Student: A lone tyrosine sits among the strands of this site on thiamine phosphate synthase from Akkermansia muciniphila.

The target is: MNIGADGVHLGQDDGDLASVRGLLGKDAVIGRSTHSPEQALGACGEQADYIGFGPLFPTGTKPGRQAIGLEDIASVQQQLPENFPVFCIGGINGNTLPSVLEAGANRVVIVSWLLTHPDITGTVRTLRKELGEA

The starting minibinder is: LSPFYQVKFKNDEEDEELLISLLKQLRKFRKEKKLNINVMFDMKNKEVTVRISSEKGPVIVFFVDDGVLIKLEN

Computed backbone of the complex, before any changes:
């Protein structure tokens, strides 16, 4: 099957990753949302290409999804292969980013903050330096 | 399933202006095309990935001489 896209992202209720891989083939990027260390380890065992780990903080994007906090970030990254991408996500902005970095996150996702910031150029430059120097 | 398109940049000074240009174009069209945009920083690999999808259909991104062109595929 040829979908003309680079990949898909699966939530916990979006079915079996192996079945989606069978439909999309080896070259598609398939990721999984994870909300606990057990889900993160499971998604790696399913051979996901990456995971999202979160939401770290409360967010309005998916009502009813509880934030998981910062306590498990370092241990999840340590329990998974070093090159397996764990993307920390959910409520990451200028106010929360320092705590996420202090918790040891190697990879972060920023959704709305950059695109709604009045000075997008200055914010990108600041982020690039702060995150590139880590 | 919401298929996505992604564009990768090195997290360095040379790619910074391209990243900024892409984000400005995405902001411009965000509501009209109902874009979902994730900016993904990988500090281990010094890489930034911009991942784009839309509730209205598949998204195609083109780099052209003077910017970025974004289309929804019907």
């Amino acid at each position: 099957m040829n979908i003309g896209a680079d990949g898909v992202h699966l939530g916990q209720d979006d079915g079996d990753l192996a079945s989606v891989r069978g439909l999309l083939g080896k070259d598609a990027v398939i990721g999984r949302s994870t909300h606990s260390p057990e889900q993160a380890l499971g998604a790696c065992g399913e051979q996901a290409d990456y995971i999202g780990f979160g939401p770290l903080f409360p967010t309005g994007t998916k009502p009813g999804r509880q934030a998981i906090g910062l306590e498990d970030i370092a241990s999840v990254q340590q329990q998974l292969p070093e090159n397996f991408p764990v993307f920390c996500i959910g409520g990451i902005n200028g106010n929360t980013l320092p705590s996420v970095l202090e918790a040891g996150a190697n990879r972060v996702v920023i959704v709305s903050w950059l695109l709604t910031h009045p000075d997008i150029t200055g914010t990108v430059r600041t982020l690039r330096k702060e995150l590139g120097e880590a | 399933l919401s298929p996505f398109y992604q564009v990768k940049f090195k997290n360095d000074e040379e790619d910074e202006e391209l990243l900024i240009s892409l984000l400005k174009q995405l902001r411009k069209f965000r509501k009209e095309k109902k874009l979902n945009i994730n900016v993904m920083f990988d500090m281990k690999n010094k890489e930034v990935t911009v991942r784009i999808s839309s509730e209205k259909g598949p998204v195609i991104v083109f780099f052209v001489d003077d910017g970025v062109l974004i289309k929804l595929e019907n």

How do they meet?

Tutor: The binder's first strand pairs with target D6 and G7. Its second pairs with target V108 and I110, its third touches that tyrosine, Y50, and its helix lies along target L114 through R128. All structures and outcomes here are computed, not measured.

Student: What does F4L+R30K+N38P do? Binder F4 covers target D6 through V8 and V29, R30 grazes L115, and N38 touches V109.

Tutor: Predicted affinity decreases, so the start remains the working design. L4 keeps the backbone pairing but loses target V29, and P38 hardly reaches V109. Proline may strain the second strand, though no mutation is isolated.

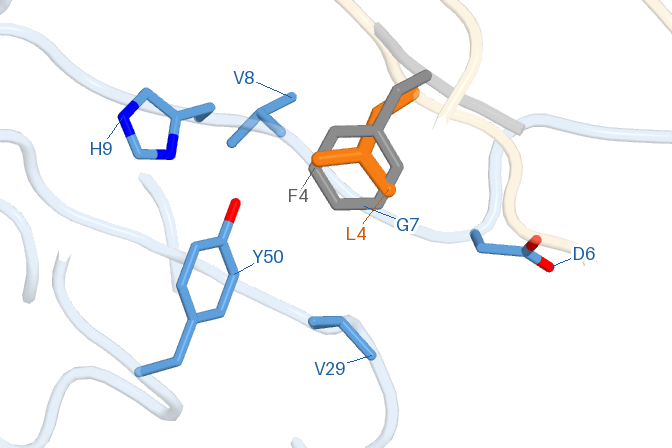
F4L beside target D6 through H9 and V29, with the old side chain gray, the new orange and the target blue. Dashes in these pictures mark polar contacts in a single prediction; the discussion ignores those that don't recur across predictions.

Student: And L23I+M40F+K44V? Helical L23 touches target L114, L115 and I120, strand residue M40 meets F87 and V109, and loop residue K44 forms a salt bridge with E82.

Tutor: This candidate is expected to be a stronger binder and becomes the working design. F40 adds target Y50, I23 retains only I120, and V44 gives up the bridge. Binder R27 gains hydrogen bonds to the target backbone at L114 and L115. Those bonds and the aromatic packing may both contribute.

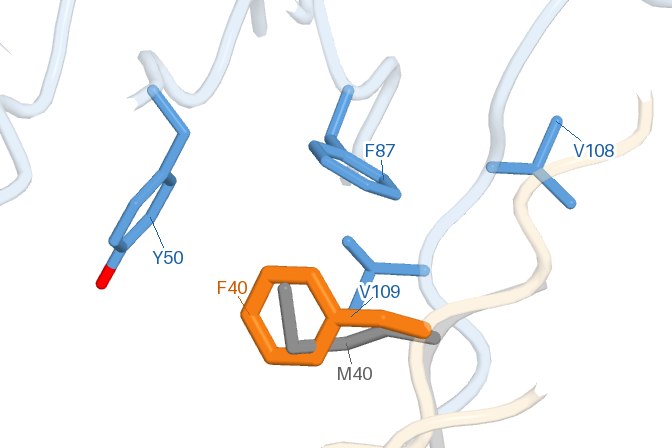
M40F among target Y50, F87 and V109.

Student: What about Y5V+E16G+R51L? Y5 grazes target D6, E16 forms salt bridges with R125 and R128, and R51 hydrogen-bonds to Y50.

Tutor: Predicted binding is about the same, and the working design stays. The bridges and hydrogen bond disappear, suggesting they contribute little, perhaps because water competes for them.

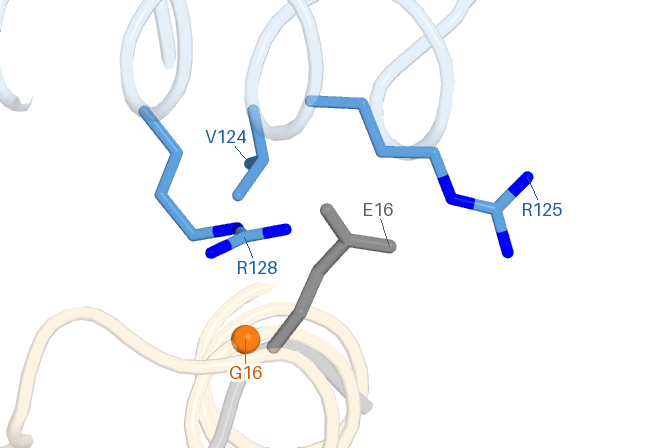
E16G near target V124, R125 and R128.

Student: How does P3S+E13F fare? P3 brushes the target around A5 and G7, and E13 brushes R128.

Tutor: The calculation disfavors it. F13 reaches target L131, but binder F40 loses Y50 and R27 loses its bond to L115. Those distant losses may outweigh the gains.

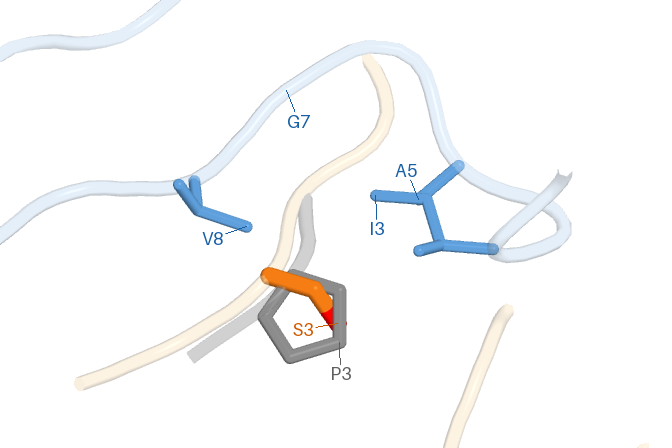
P3S near target I3, A5, G7 and V8.

Student: And K24R+F41L? K24 touches target I120, while F41, on the second strand, pairs with V108 and rests against I110, L127 and L131.

Tutor: Predicted affinity is essentially unchanged, so neither is kept. R24 hydrogen-bonds to target T121. L41 preserves the pairing and much of the hydrophobic contact, which may suffice.

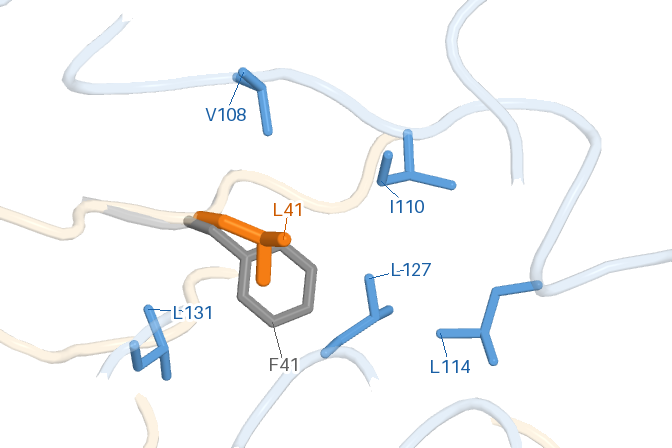
F41L among target V108, I110, L127 and L131.

Student: What of E13S+E16D+F41I? The glutamates face target R128, E16 also bridges to R125, and F41 occupies that hydrophobic patch.

Tutor: Predicted binding is weaker. D16 bridges only to target R128, S13 grazes it, and I41 packs much as leucine does. Since the E16G candidate tolerates losing both bridges, these contacts leave the decline unexplained.

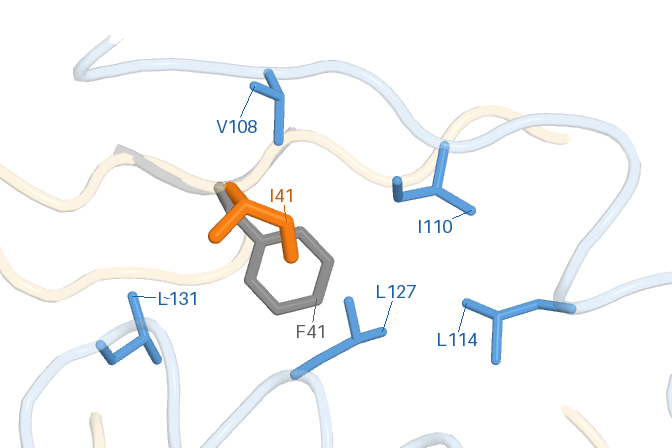
F41I among target V108, I110, L127 and L131.

Student: And E17Q+R27Y+D42M? E17 grazes target R125, R27 bonds to the backbone of L114, L115 and H117, and D42 forms a salt bridge with R107.

Tutor: Predicted affinity decreases sharply. The binder shifts, Y27 merely touches target L115, and M42 loses the bridge. Tyrosine cannot reproduce arginine's array of hydrogen-bond donors at the end of the target helix, and methionine has no charge, so either loss could matter.

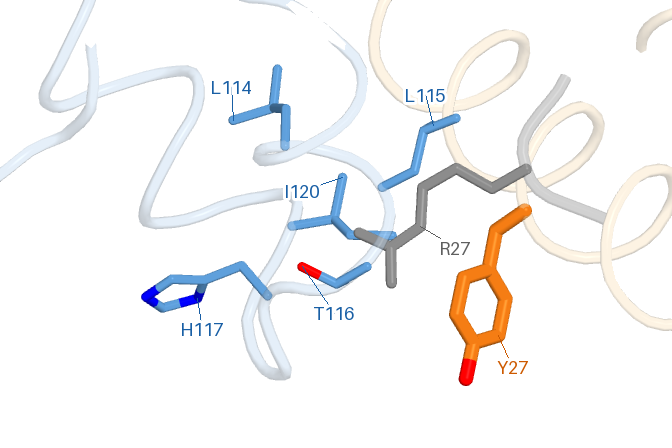
R27Y beside target L114 through H117 and I120.

Student: What happens with Q6Y+F41A? Binder Q6 hydrogen-bonds to target D6, and F41 contacts I110, L127 and L131.

Tutor: The calculation shows no clear preference, and the working design stays. A41 keeps its backbone pairing and target L127, while Y6 pairs with A5 and touches V29. Either the ring at 41 is dispensable or the new contacts compensate.

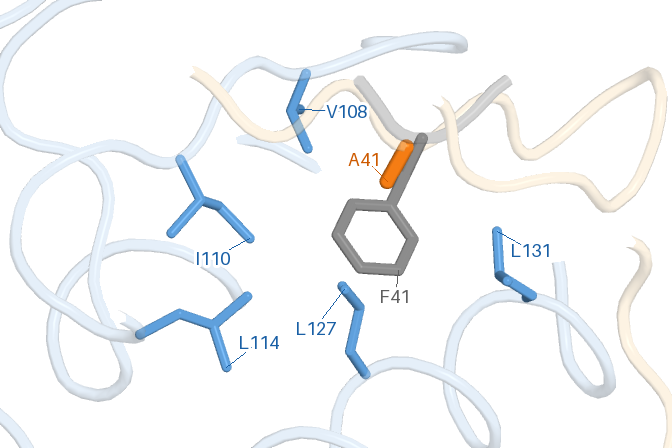
F41A among target V108, I110, L127 and L131.

Student: And F41L+D42N+R51F? The old residues meet the target's hydrophobic patch, R107 and Y50, respectively.

Tutor: This is expected to be a much weaker binder. N42 loses the salt bridge, and F51 has no lasting contact. Other candidates tolerate F41L and R51L, so I suspect the missing charge at 42, although F51 may contribute.

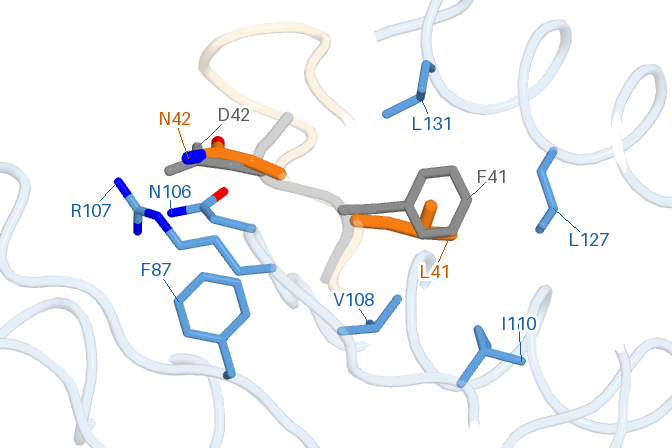
F41L+D42N near target F87, R107, V108 and L127.

Student: How about N38V+V44Y? N38 touches target V109, and V44 lies against N106 and R107.

Tutor: Predicted affinity holds level, and neither carries forward. Y44 hydrogen-bonds to target E82, while V38 only skims V109. Position 44 seems permissive.

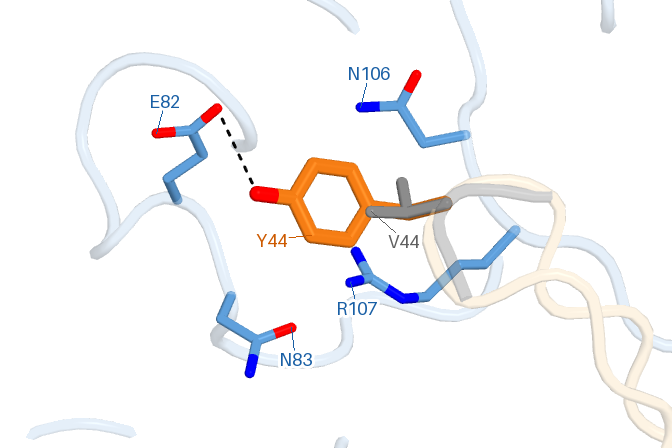
V44Y near target E82, N106 and R107.

Student: And I23P+R30L, both in the helix? I23 contacts target I120, and R30 contacts L115.

Tutor: The pair is predicted to weaken binding greatly. P23 still reaches the target, but L30 lets go and binder R27 loses its bonds to L114 and L115. Proline lacks a backbone NH and probably distorts the helix.

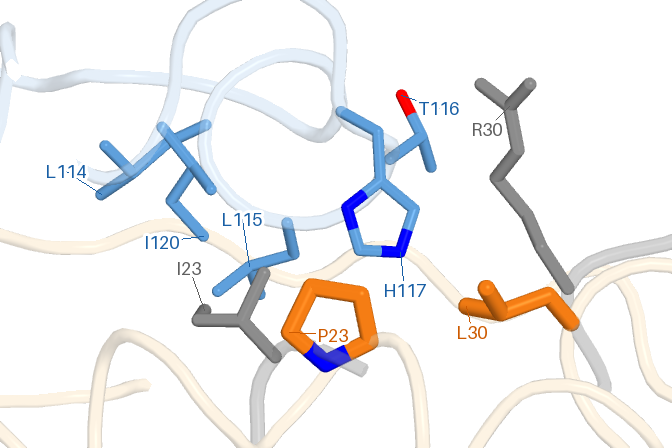
I23P+R30L near target L114 through H117 and I120, with the old binder laid onto the new pose.

Student: What does F4L+E17R+I37L give? F4 pairs with target D6 and G7, E17 grazes R125, and I37 touches L115.

Tutor: Predicted binding is far weaker. L37 keeps its contact, but R17 has none and L4 loses the pairing. Leucine preserves that pairing in the earlier F4L candidate, so the combination may be responsible, perhaps through repulsion between R17 and target R125.

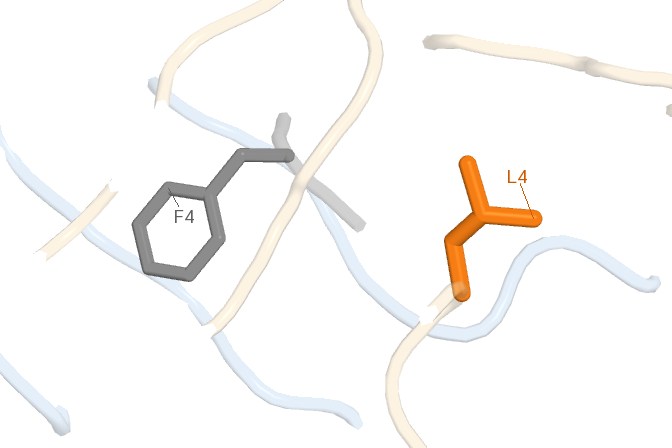
F4L with the old binder laid onto the new pose and no target residue close enough to draw.

Student: And F4I+Y5R? Besides pairing, F4 touches target V8 and V29, while Y5 hardly reaches D6.

Tutor: Predicted affinity increases, making this the working design. I4 keeps the pairing and contacts target V8 and H9. R5 forms a salt bridge with target D6 and a hydrogen bond to G4's backbone. Charge complementarity and isoleucine's preference for strands may both help.

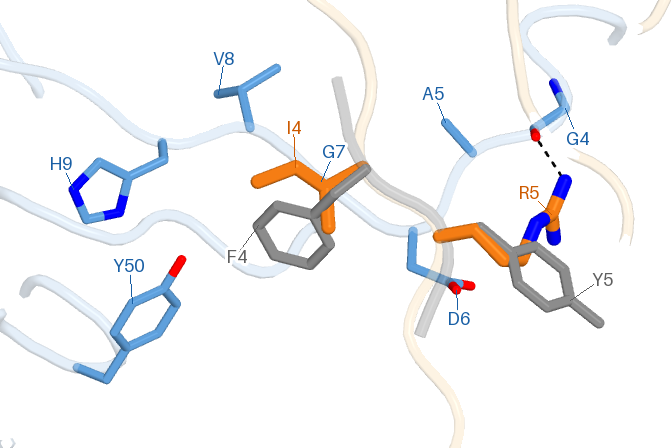
F4I+Y5R along target G4 through H9.

Student: What about I4F+Q6R+N38Q? I4 pairs with target D6 and G7, Q6 bonds to D6, and N38 touches V109.

Tutor: It is strongly disfavored by the calculation. The binder shifts, and although Q38 adds target V111, F4 and R6 make no lasting contact. Release of the first strand is the likely cost.

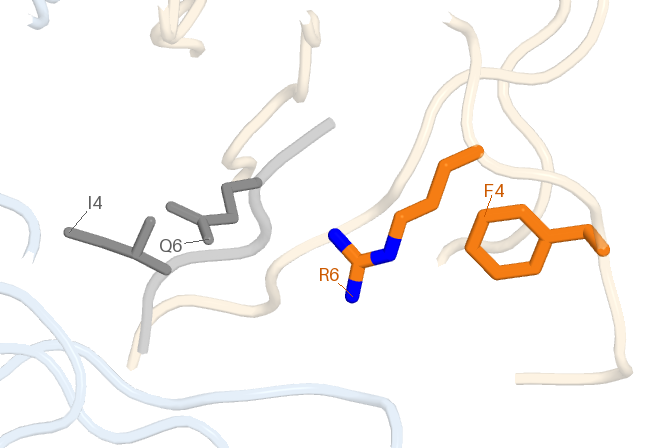
I4F+Q6R with the old binder overlaid on the new pose and no target residue near enough to draw.

Student: And I4F+Q6R alone, changing those same partners of target D6 and G7?

Tutor: Predicted affinity again decreases steeply, so the decline does not require N38Q. The pairing disappears, and binder R5 loses target G4. Because phenylalanine pairs well in earlier designs, placing R6 beside R5 is suspect, but the two mutations remain unseparated.

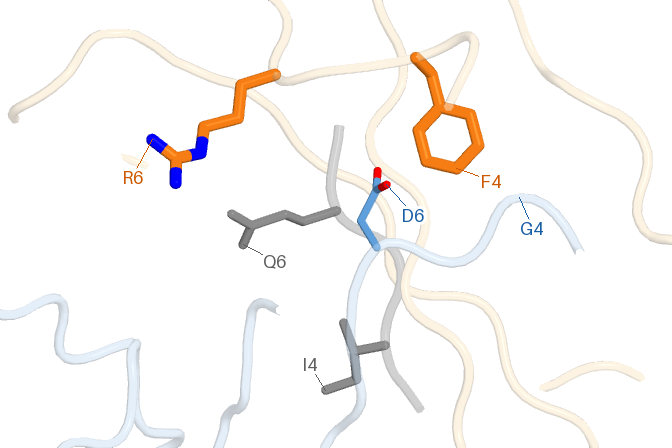
I4F+Q6R near target G4 and D6, with the old binder overlaid on the new pose.

Student: How does P3A+I4P+R27V fare? P3 skims the target around G7, I4 pairs with D6 and G7, and R27 bonds to the end of the target helix.

Tutor: Predicted binding is much weaker. A3 makes no steady contact, P4 loses the pairing, and V27 touches target L115 and I120 without hydrogen bonds. Proline's backbone and valine's side chain lack the necessary donors, probably loosening both regions.

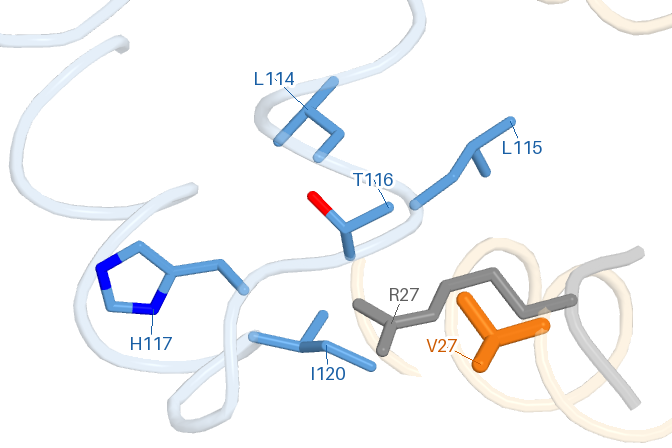
R27V beside target L114 through H117 and I120.

Student: Which design is best overall?

Tutor: The one carrying F4I+Y5R+L23I+M40F+K44V, which has a confidently predicted interface and is expected to be a stronger binder than the start.

Its sequence is: LSPIRQVKFKNDEEDEELLISLIKQLRKFRKEKKLNINVFFDMVNKEVTVRISSEKGPVIVFFVDDGVLIKLEN

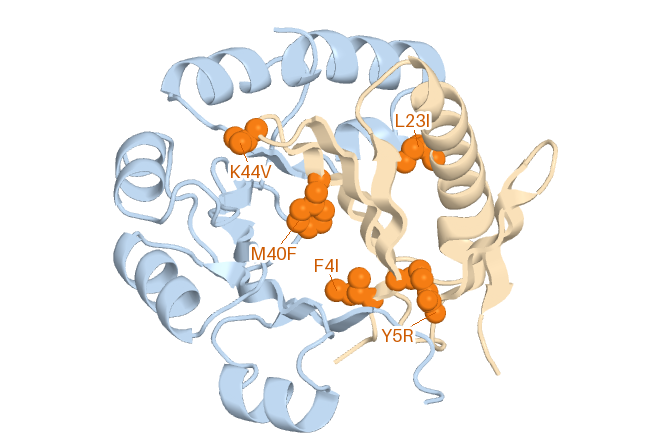
The final complex, with the target pale blue, the binder pale orange and side chains that differ from the start as orange spheres.

Student: What does this target want from a binder?

Tutor: The predictions favor backbone pairing at two places: binder position 4 with target D6 and G7, and positions 39 and 41 with target I110 and V108. Around these, they favor isoleucine at 4 with arginine at 5 facing target D6, an aromatic at 40 against Y50 and F87, and an acid at 42 opposite R107. The favored helix sets hydrophobic positions 19, 20 and 23 against target I120 and V124, with arginine at 27 bonding to the target backbone.

These preferences are inferred from grouped mutations. Positions 16, 41 and 44 appear more forgiving, while the predictions argue against proline in the helix or pairing strands, replacing R27 or D42, and combining I4F with Q6R.